# Nanobody design against UPF0102 protein BN685_00032

A tyrosine on one strand of the target has three nanobody residues packed against it in the starting model. The target is UPF0102 protein BN685_00032 from Eubacteriales, possibly a single domain of it. All structures and binding effects described here are computed, not measured.

Target sequence: MINQRQELGKEGEDFATNYLQKLGYEIIDRNFECKQGEIDIIAKDKNEYVFIEVKTRQNFHYGMPCEAVDERKQKHIWNATRYYIYSHKLEDQYIRIDVIEIYKRKNRFYLHHIKQIK

Starting nanobody: QVQLVESGGGLAKPGGSLRLSCVATGTDLRFYDAGWYRQAPGKDRELVAEITRDGDIDYADSVKGRFTISRDDAKNAVYLQMSDLKSEDTAVYYCNIAKPADEDDPNLMVTYWGQGTRVTVSS

The predicted pose of the binder on its target:
Amino acid sequence: MINQRQELGKEGEDFATNYLQKLGYEIIDRNFECKQGEIDIIAKDKNEYVFIEVKTRQNFHYGMPCEAVDERKQKHIWNATRYYIYSHKLEDQYIRIDVIEIYKRKNRFYLHHIKQIK
Amino acid sequence: QVQLVESGGGLAKPGGSLRLSCVATGTDLRFYDAGWYRQAPGKDRELVAEITRDGDIDYADSVKGRFTISRDDAKNAVYLQMSDLKSEDTAVYYCNIAKPADEDDPNLMVTYWGQGTRVTVSS
Repeated sequence: MINQRQELGKEGEDFATNYLQKLGYEIIDRNFECKQGEIDIIAKDKNEYVFIEVKTRQNFHYGMPCEAVDERKQKHIWNATRYYIYSHKLEDQYIRIDVIEIYKRKNRFYLHHIKQIK
Repeated sequence: QVQLVESGGGLAKPGGSLRLSCVATGTDLRFYDAGWYRQAPGKDRELVAEITRDGDIDYADSVKGRFTISRDDAKNAVYLQMSDLKSEDTAVYYCNIAKPADEDDPNLMVTYWGQGTRVTVSS
């Protein structure tokens, strides 16, 4: 049974995908899971493979880019990314890790795209 | 890469004044709605003031008559003039800008946030 948080998360991921496609990104995969972690969206921006975490928030409590991705979460994203690179033979490719934060305010979605979370 | 840098925070006495500045780089502020938000420890982030790209202004009730938001698109900057400061104004103040991701679909806004500048009003 899908609850409101799962429905909002799916809607947010769909908004993120549409946003990326309108920017000209090629969507390669969604919801990749492995033992080391998960990656919400895998895309290609020209010559870069982009590994994207989508964060959906119910309230206006957080809007800080760096607060959404702490050291532990960064490790999980990097580990899942490294596994994907190895299993798909992408070792010689340019790669980037991005975060997309989405929150709903009234009847609008606000999308904060944080490129290259270093 | 879009960045917002806030400045002008600090320590003030009740009844005092501070002027916050937010300078945008990597984009053209003219295309964005802009605003100031604040977050006190243990509380939710709240809107303080916003000014649209068309110049429409809105304030939180708690700051009406005391705070003035403005923008200078030539300097790519947004300002918050704070007057008659009170202890309840103590917070980290954040600059925010937003515009539609697609002008044909205004329901999705692209937004950016600054790192924040601390304002402390000591009694």

Numbering is sequential along each chain and follows no antibody scheme. The tyrosine is target Y110, and the binder's CDR3 runs along its strand, pairing backbone to backbone with target F109 and L111. CDR3 also reaches a helix bearing target F15, Y19 and K22, while the binder's framework meets the target's F60 to M64 stretch. All edits are to the binder, and each variant is built on and compared with the baseline, the best design up to that point.

## 1. M109S

M109S, in CDR3, underperforms in silico. The binder's methionine packs against target R108 and Y110 while its backbone pairs with target F109 and L111. Serine keeps the pairing, still touches the tyrosine and replaces the packing on the arginine with a hydrogen bond. A small polar group probably cannot make up for the surface that a long nonpolar side chain covers. The baseline keeps methionine.

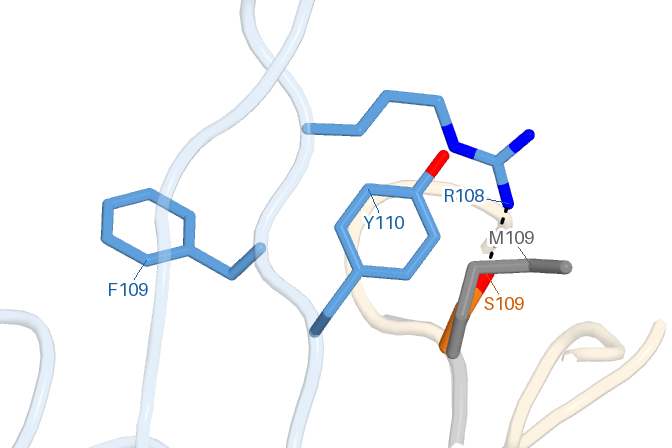
M109S near target R108, F109 and Y110, with the old side chain in gray, the new one in orange and target residues in blue. These views use one predicted model apiece and draw its polar contacts as dashes; the text counts only contacts that most of the models share.

## 2. P106D and T111P

With P106D and T111P together in CDR3, predicted binding is sharply reduced. Binder P106 only grazes target R108, whereas binder T111 packs against target Y110 and H112 and pairs with the backbone of target L111. The variant yields no reliable pose from which to read new contacts. Proline lacks an amide hydrogen and fits poorly into paired strands, so T111P is the likelier cause, although the two edits are not separated. Both are dropped.

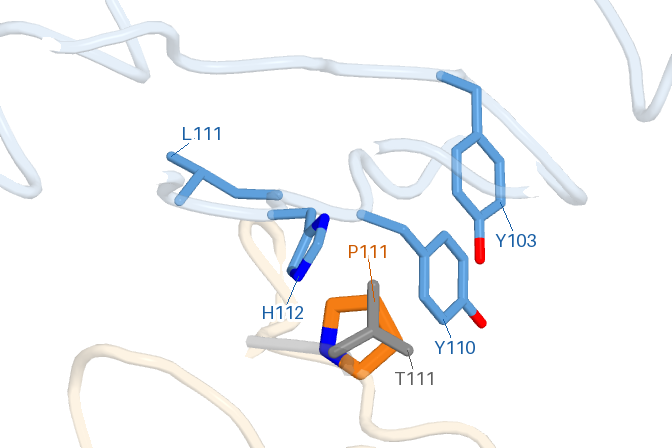
T111P beside target Y103, Y110, L111 and H112.

## 3. D102E and Y112D

The modelled interface deteriorates badly when CDR3 takes D102E and Y112D. In the baseline, binder D102 forms a salt bridge with target K22, and binder Y112 brushes target H112. The variant cannot be placed on the target with confidence. Glutamate preserves the charge but lengthens the reach, while aspartate in place of tyrosine trades a ring that may support the loop for a negative charge. Either could be responsible, and neither is kept.

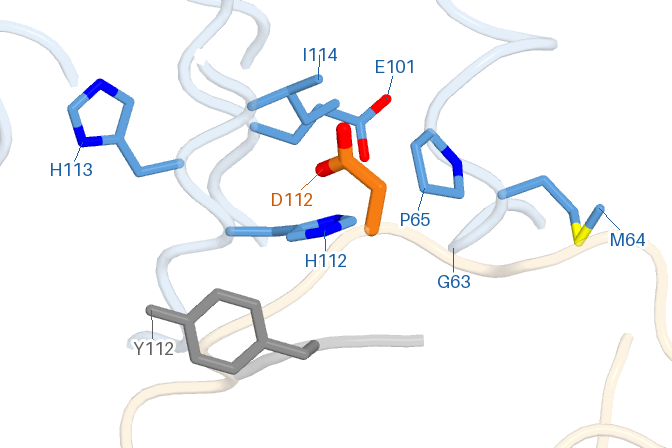
Y112D laid onto the earlier design's pose, near target residues including M64, E101 and H112.

## 4. L108V

L108V leaves predicted binding essentially unchanged. The CDR3 leucine lies against target F15, F109 and L111, and the shorter valine reaches only F15. This suggests that the leucine's extra hydrophobic contacts bring little net benefit. The baseline stays as it is.

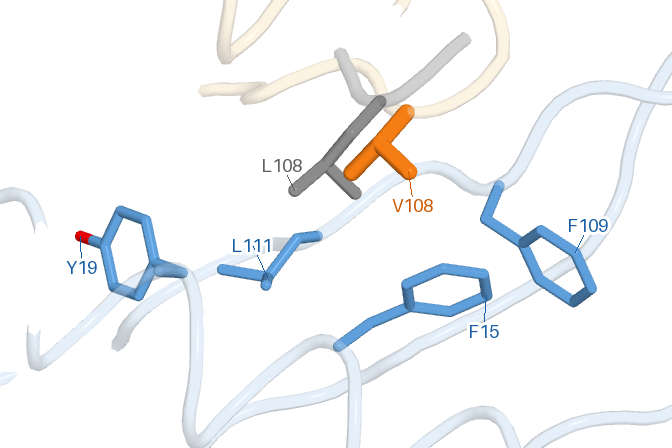
L108V with target F15, Y19, F109 and L111.

## 5. N96W and P106A

The CDR3 pair N96W and P106A outperforms the baseline in silico. Binder N96 has no consistent contact with the target, but tryptophan packs against target Y110 and hydrogen-bonds to target Y103. Its broad ring and polar NH are a plausible match for two neighboring tyrosines. Binder A106 gives up the proline's faint touch on target R108.

Nearby, binder T111 gains a hydrogen bond to the backbone of target L111 and stops packing against target H112. The contacts point toward the tryptophan, but this variant cannot divide the credit. Both edits are carried forward.

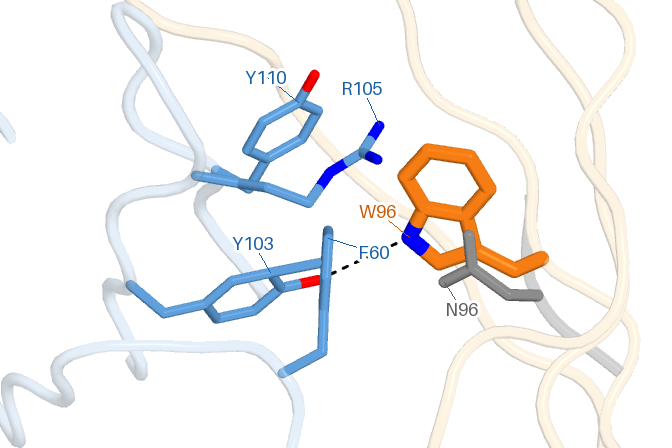
N96W among target F60, Y103, R105 and Y110.

## 6. T111V

T111V is predicted to weaken binding. Valine has nearly the shape of threonine, and it preserves both the packing on target Y110 and the strand pairing with target L111. Lacking a hydroxyl, it loses the additional hydrogen bond to that leucine's backbone. The bond from binder W96 to target Y103 also disappears. The hydroxyl therefore seems to help secure this end of CDR3, and threonine stays.

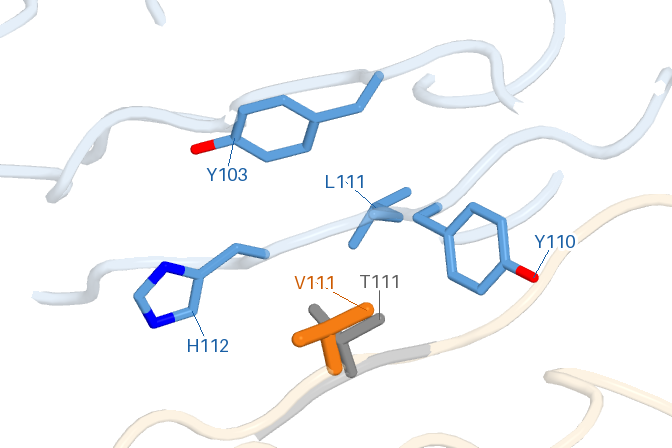
T111V next to target Y103, Y110, L111 and H112.

## 7. A101L

With A101L, the modelled interface improves. The CDR3 alanine makes no lasting contact, while leucine reaches the target helix and packs against N18, Y19 and K22. A tyrosine ring and the hydrocarbon stem of a lysine both offer surface that suits an aliphatic side chain, so the gain likely comes from covering more of the helix. L101 joins the baseline.

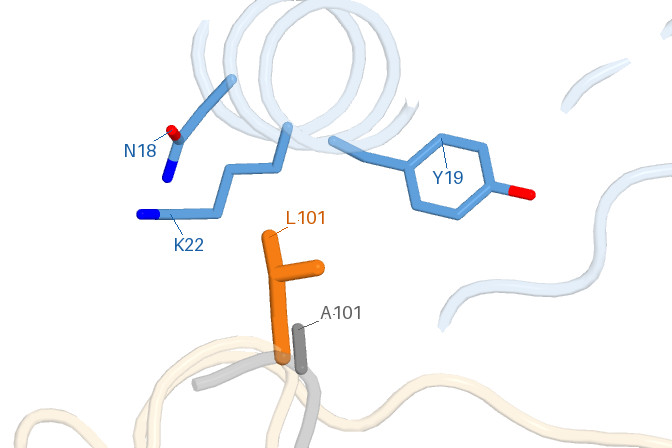
A101L facing target N18, Y19 and K22.

## 8. D33E

Predicted binding is about the same with D33E, in CDR1. The binder's aspartate only just reaches target R108. Glutamate, one carbon longer, forms a salt bridge with that arginine and a hydrogen bond to target Y110. These bonds may do little more than repay the cost of displacing water and fixing a flexible side chain. The edit is not adopted.

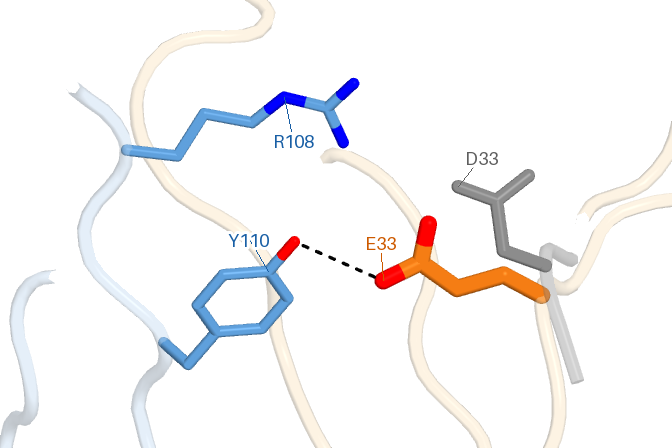
D33E with target R108 and Y110.

## 9. W96L and M109F

Combining W96L and M109F in CDR3 makes no clear difference in silico. Leucine loses the tryptophan's packing on target Y110. The binder's new phenylalanine keeps the methionine's contacts with target R108 and Y110, along with the strand pairing, and binder N107 picks up a contact with target F15.

Set beside the serine result, this fits a preference for nonpolar bulk at binder position 109. The tryptophan may be dispensable, or the phenylalanine may offset its loss. The baseline retains W96 and M109.

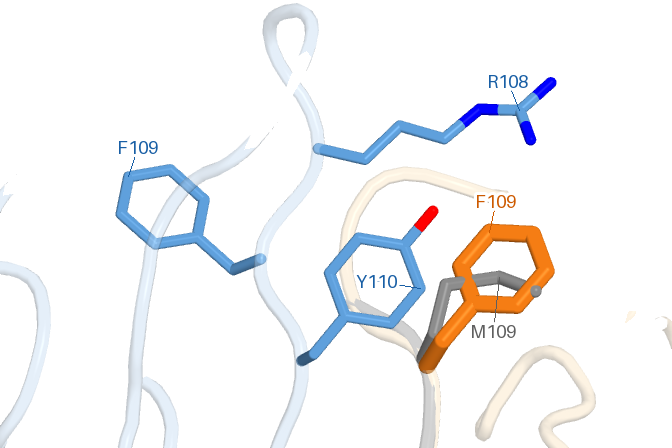
M109F alongside target R108, F109 and Y110.

## 10. L108N

L108N is predicted to strengthen binding. Like the earlier valine, asparagine touches target F15 and lets go of target F109 and L111. Elsewhere, binder L101 extends its packing to target F15, and framework residue D44 gains a hydrogen bond to target H61.

The contacts at the edited position do not explain why asparagine helps where valine does not. It may favor a CDR3 shape that seats L101 better on the helix. N108 is carried forward.

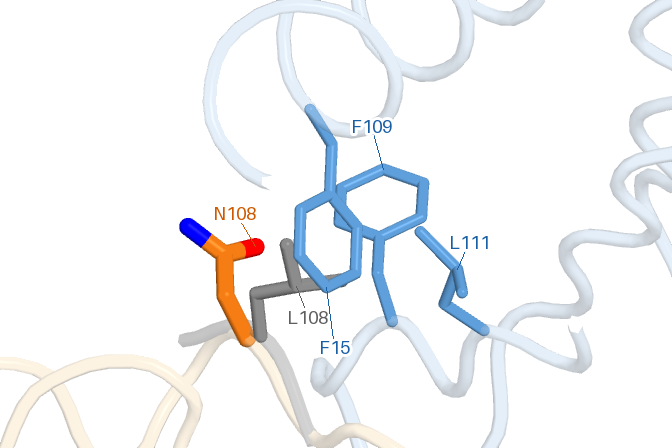
L108N near target F15, F109 and L111.

## 11. L101F

L101F underperforms by a wide margin in silico. The CDR3 leucine packs against target F15, N18, Y19 and K22, but with phenylalanine no dependable binding pose emerges. Since leucine does better than both alanine and phenylalanine, the position appears to have a preferred size and shape, and a rigid ring may not fit against the helix. Leucine remains.

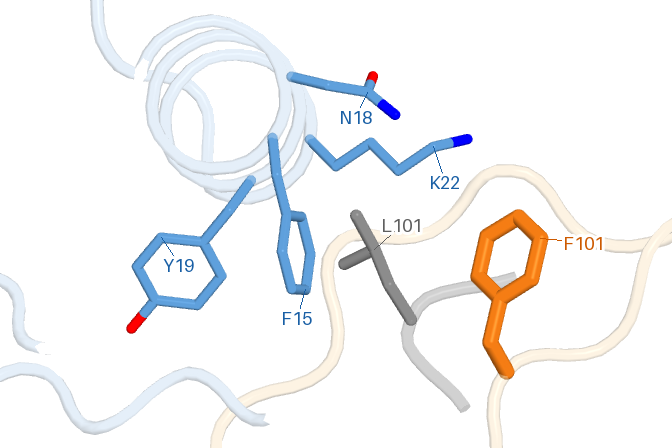
L101F laid onto the earlier design's pose, with target F15, N18, Y19 and K22.

## 12. N108K and T111Y

N108K with T111Y, both in CDR3, greatly reduces predicted binding. Lysine touches target F109 as well as F15. Tyrosine spreads across target Y103, Y110, L111 and H112 and keeps the strand pairing, but loses the threonine's extra backbone bond.

The pose shifts: binder W96 leaves target Y110, binder A106 loses a backbone hydrogen bond to target R108, and binder N107 settles against that arginine. The bulky tyrosine may be crowding out the tryptophan, though a contribution from the lysine cannot be excluded. Both edits are discarded.

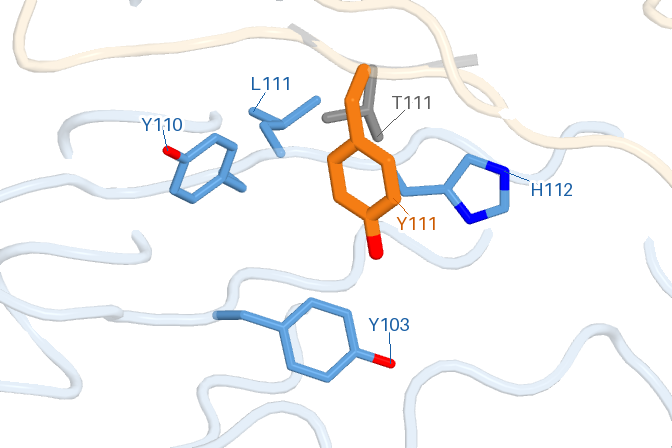
T111Y amid target Y103, Y110, L111 and H112.

## 13. A106P

A106P, which restores the starting CDR3 proline, leaves predicted binding level with the baseline. Either residue hydrogen-bonds to target R108 through its backbone, and with proline, binder N107 also packs against the arginine. The side chain seems to matter little, which suggests that N96W supplied the gain in variant 5, although the surrounding sequence has since changed. Alanine is retained.

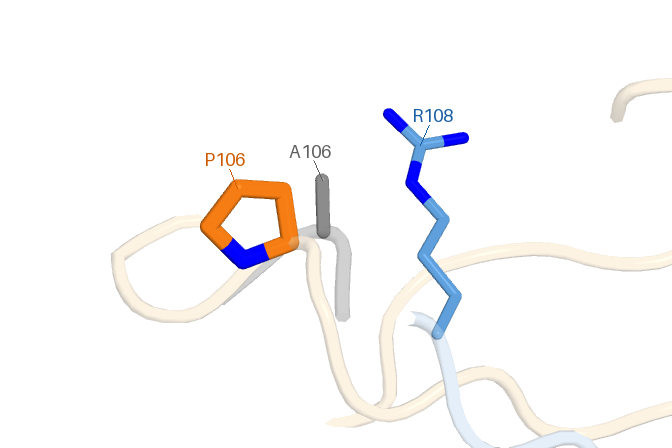
A106P beside target R108.

## 14. A34M

The modelled interface is no better or worse with A34M. Neither side chain at this CDR1 position holds a contact with the target. The hydrogen bond between binder D44 and target H61 drops out at no evident cost, so it probably contributes little. The baseline is unchanged.

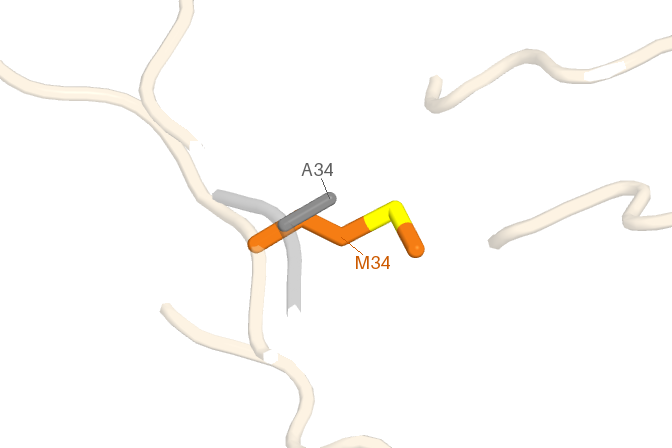
A34M, with no target residue close enough to be drawn.

## 15. D33E

D33E, applied to the current baseline, performs on a par with it in silico. The CDR1 aspartate has no stable contact here, and glutamate again bonds to target R108 and Y110. Binder E50 gains a salt bridge with target K106, and binder D44 packs against target Y62. In exchange, the hydrogen bonds from binder D44 to target H61 and from binder A106 to target R108 are lost. The gains and losses may simply cancel, and aspartate stays.

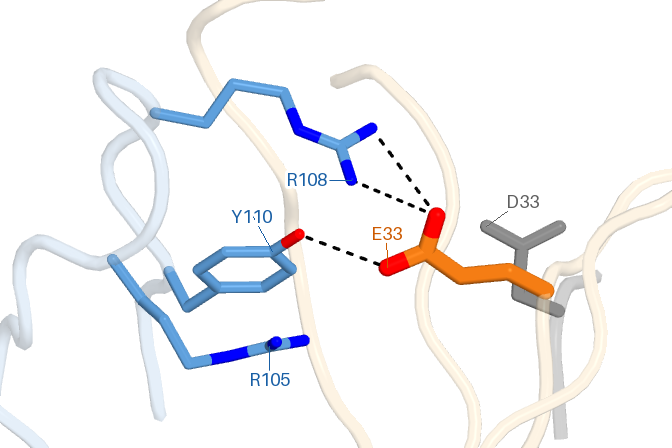
D33E near target R105, R108 and Y110.

## 16. Y32H

Y32H has no appreciable effect on predicted binding. Neither tyrosine nor histidine at this CDR1 position engages the target consistently, which probably explains why the exchange of rings is neutral. The edit is not taken up.

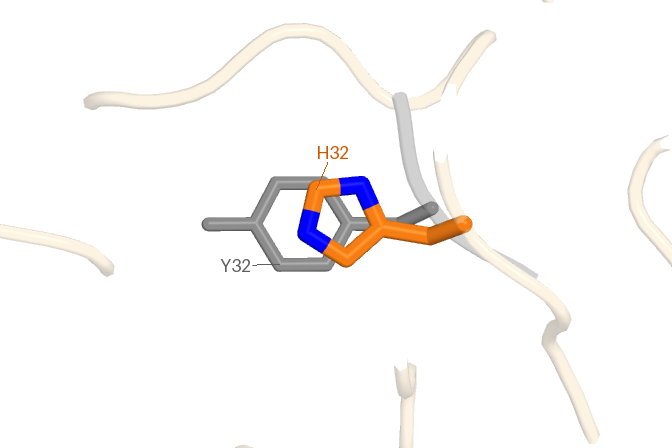
Y32H, with no target residue near enough to be shown.

## The resulting design

The best design overall is variant 10, which carries N96W, A101L, P106A and L108N, all in CDR3. It far outperforms the starting nanobody in silico, and its interface is modelled with confidence.

Final sequence: QVQLVESGGGLAKPGGSLRLSCVATGTDLRFYDAGWYRQAPGKDRELVAEITRDGDIDYADSVKGRFTISRDDAKNAVYLQMSDLKSEDTAVYYCWIAKPLDEDDANNMVTYWGQGTRVTVSS

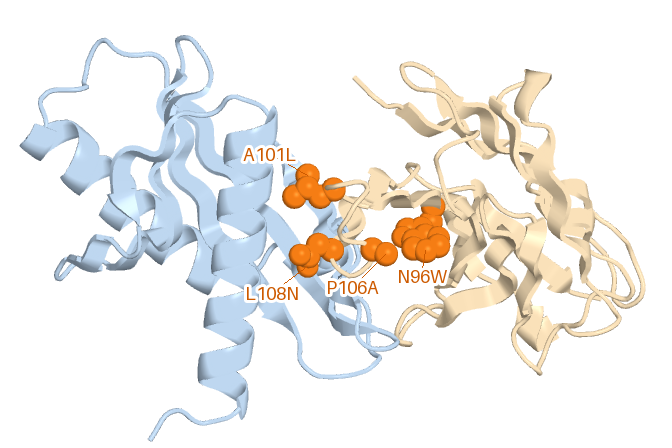
The whole final complex, with the target in pale blue, the binder in pale orange and the side chains that differ from the start as orange spheres.

## What this target wants from a binder

The predictions favor a CDR3 whose backbone, at binder positions 107, 109 and 111, pairs with target F109 and L111. Along that strand they favor a large nonpolar residue at binder 109 and a threonine at binder 111, both against target Y110. Tryptophan at binder 96 complements target Y103 and Y110, though it is not shown to be essential.

On the helix side, they favor leucine at binder 101, covering target F15, N18, Y19 and K22. Asparagine is the preferred residue tried at binder 108, despite its hydrophobic neighbors.

The final model also has salt bridges from binder D102, E50 and D58 to target K22, R105 and K106, respectively. Binder V110 rests on target Y19, and framework residues R45, Y94 and W113 pack around target M64. None of these binder residues is tested on its own.

The predictions argue against serine at binder 109, valine at 111 and phenylalanine at 101. Proline or tyrosine at binder 111 and aspartate at 112 are also suspect, though each appears only alongside a second edit. The CDR1 edits bring no predicted gain, even when they add a salt bridge, so extra contacts alone are a poor guide to a better design.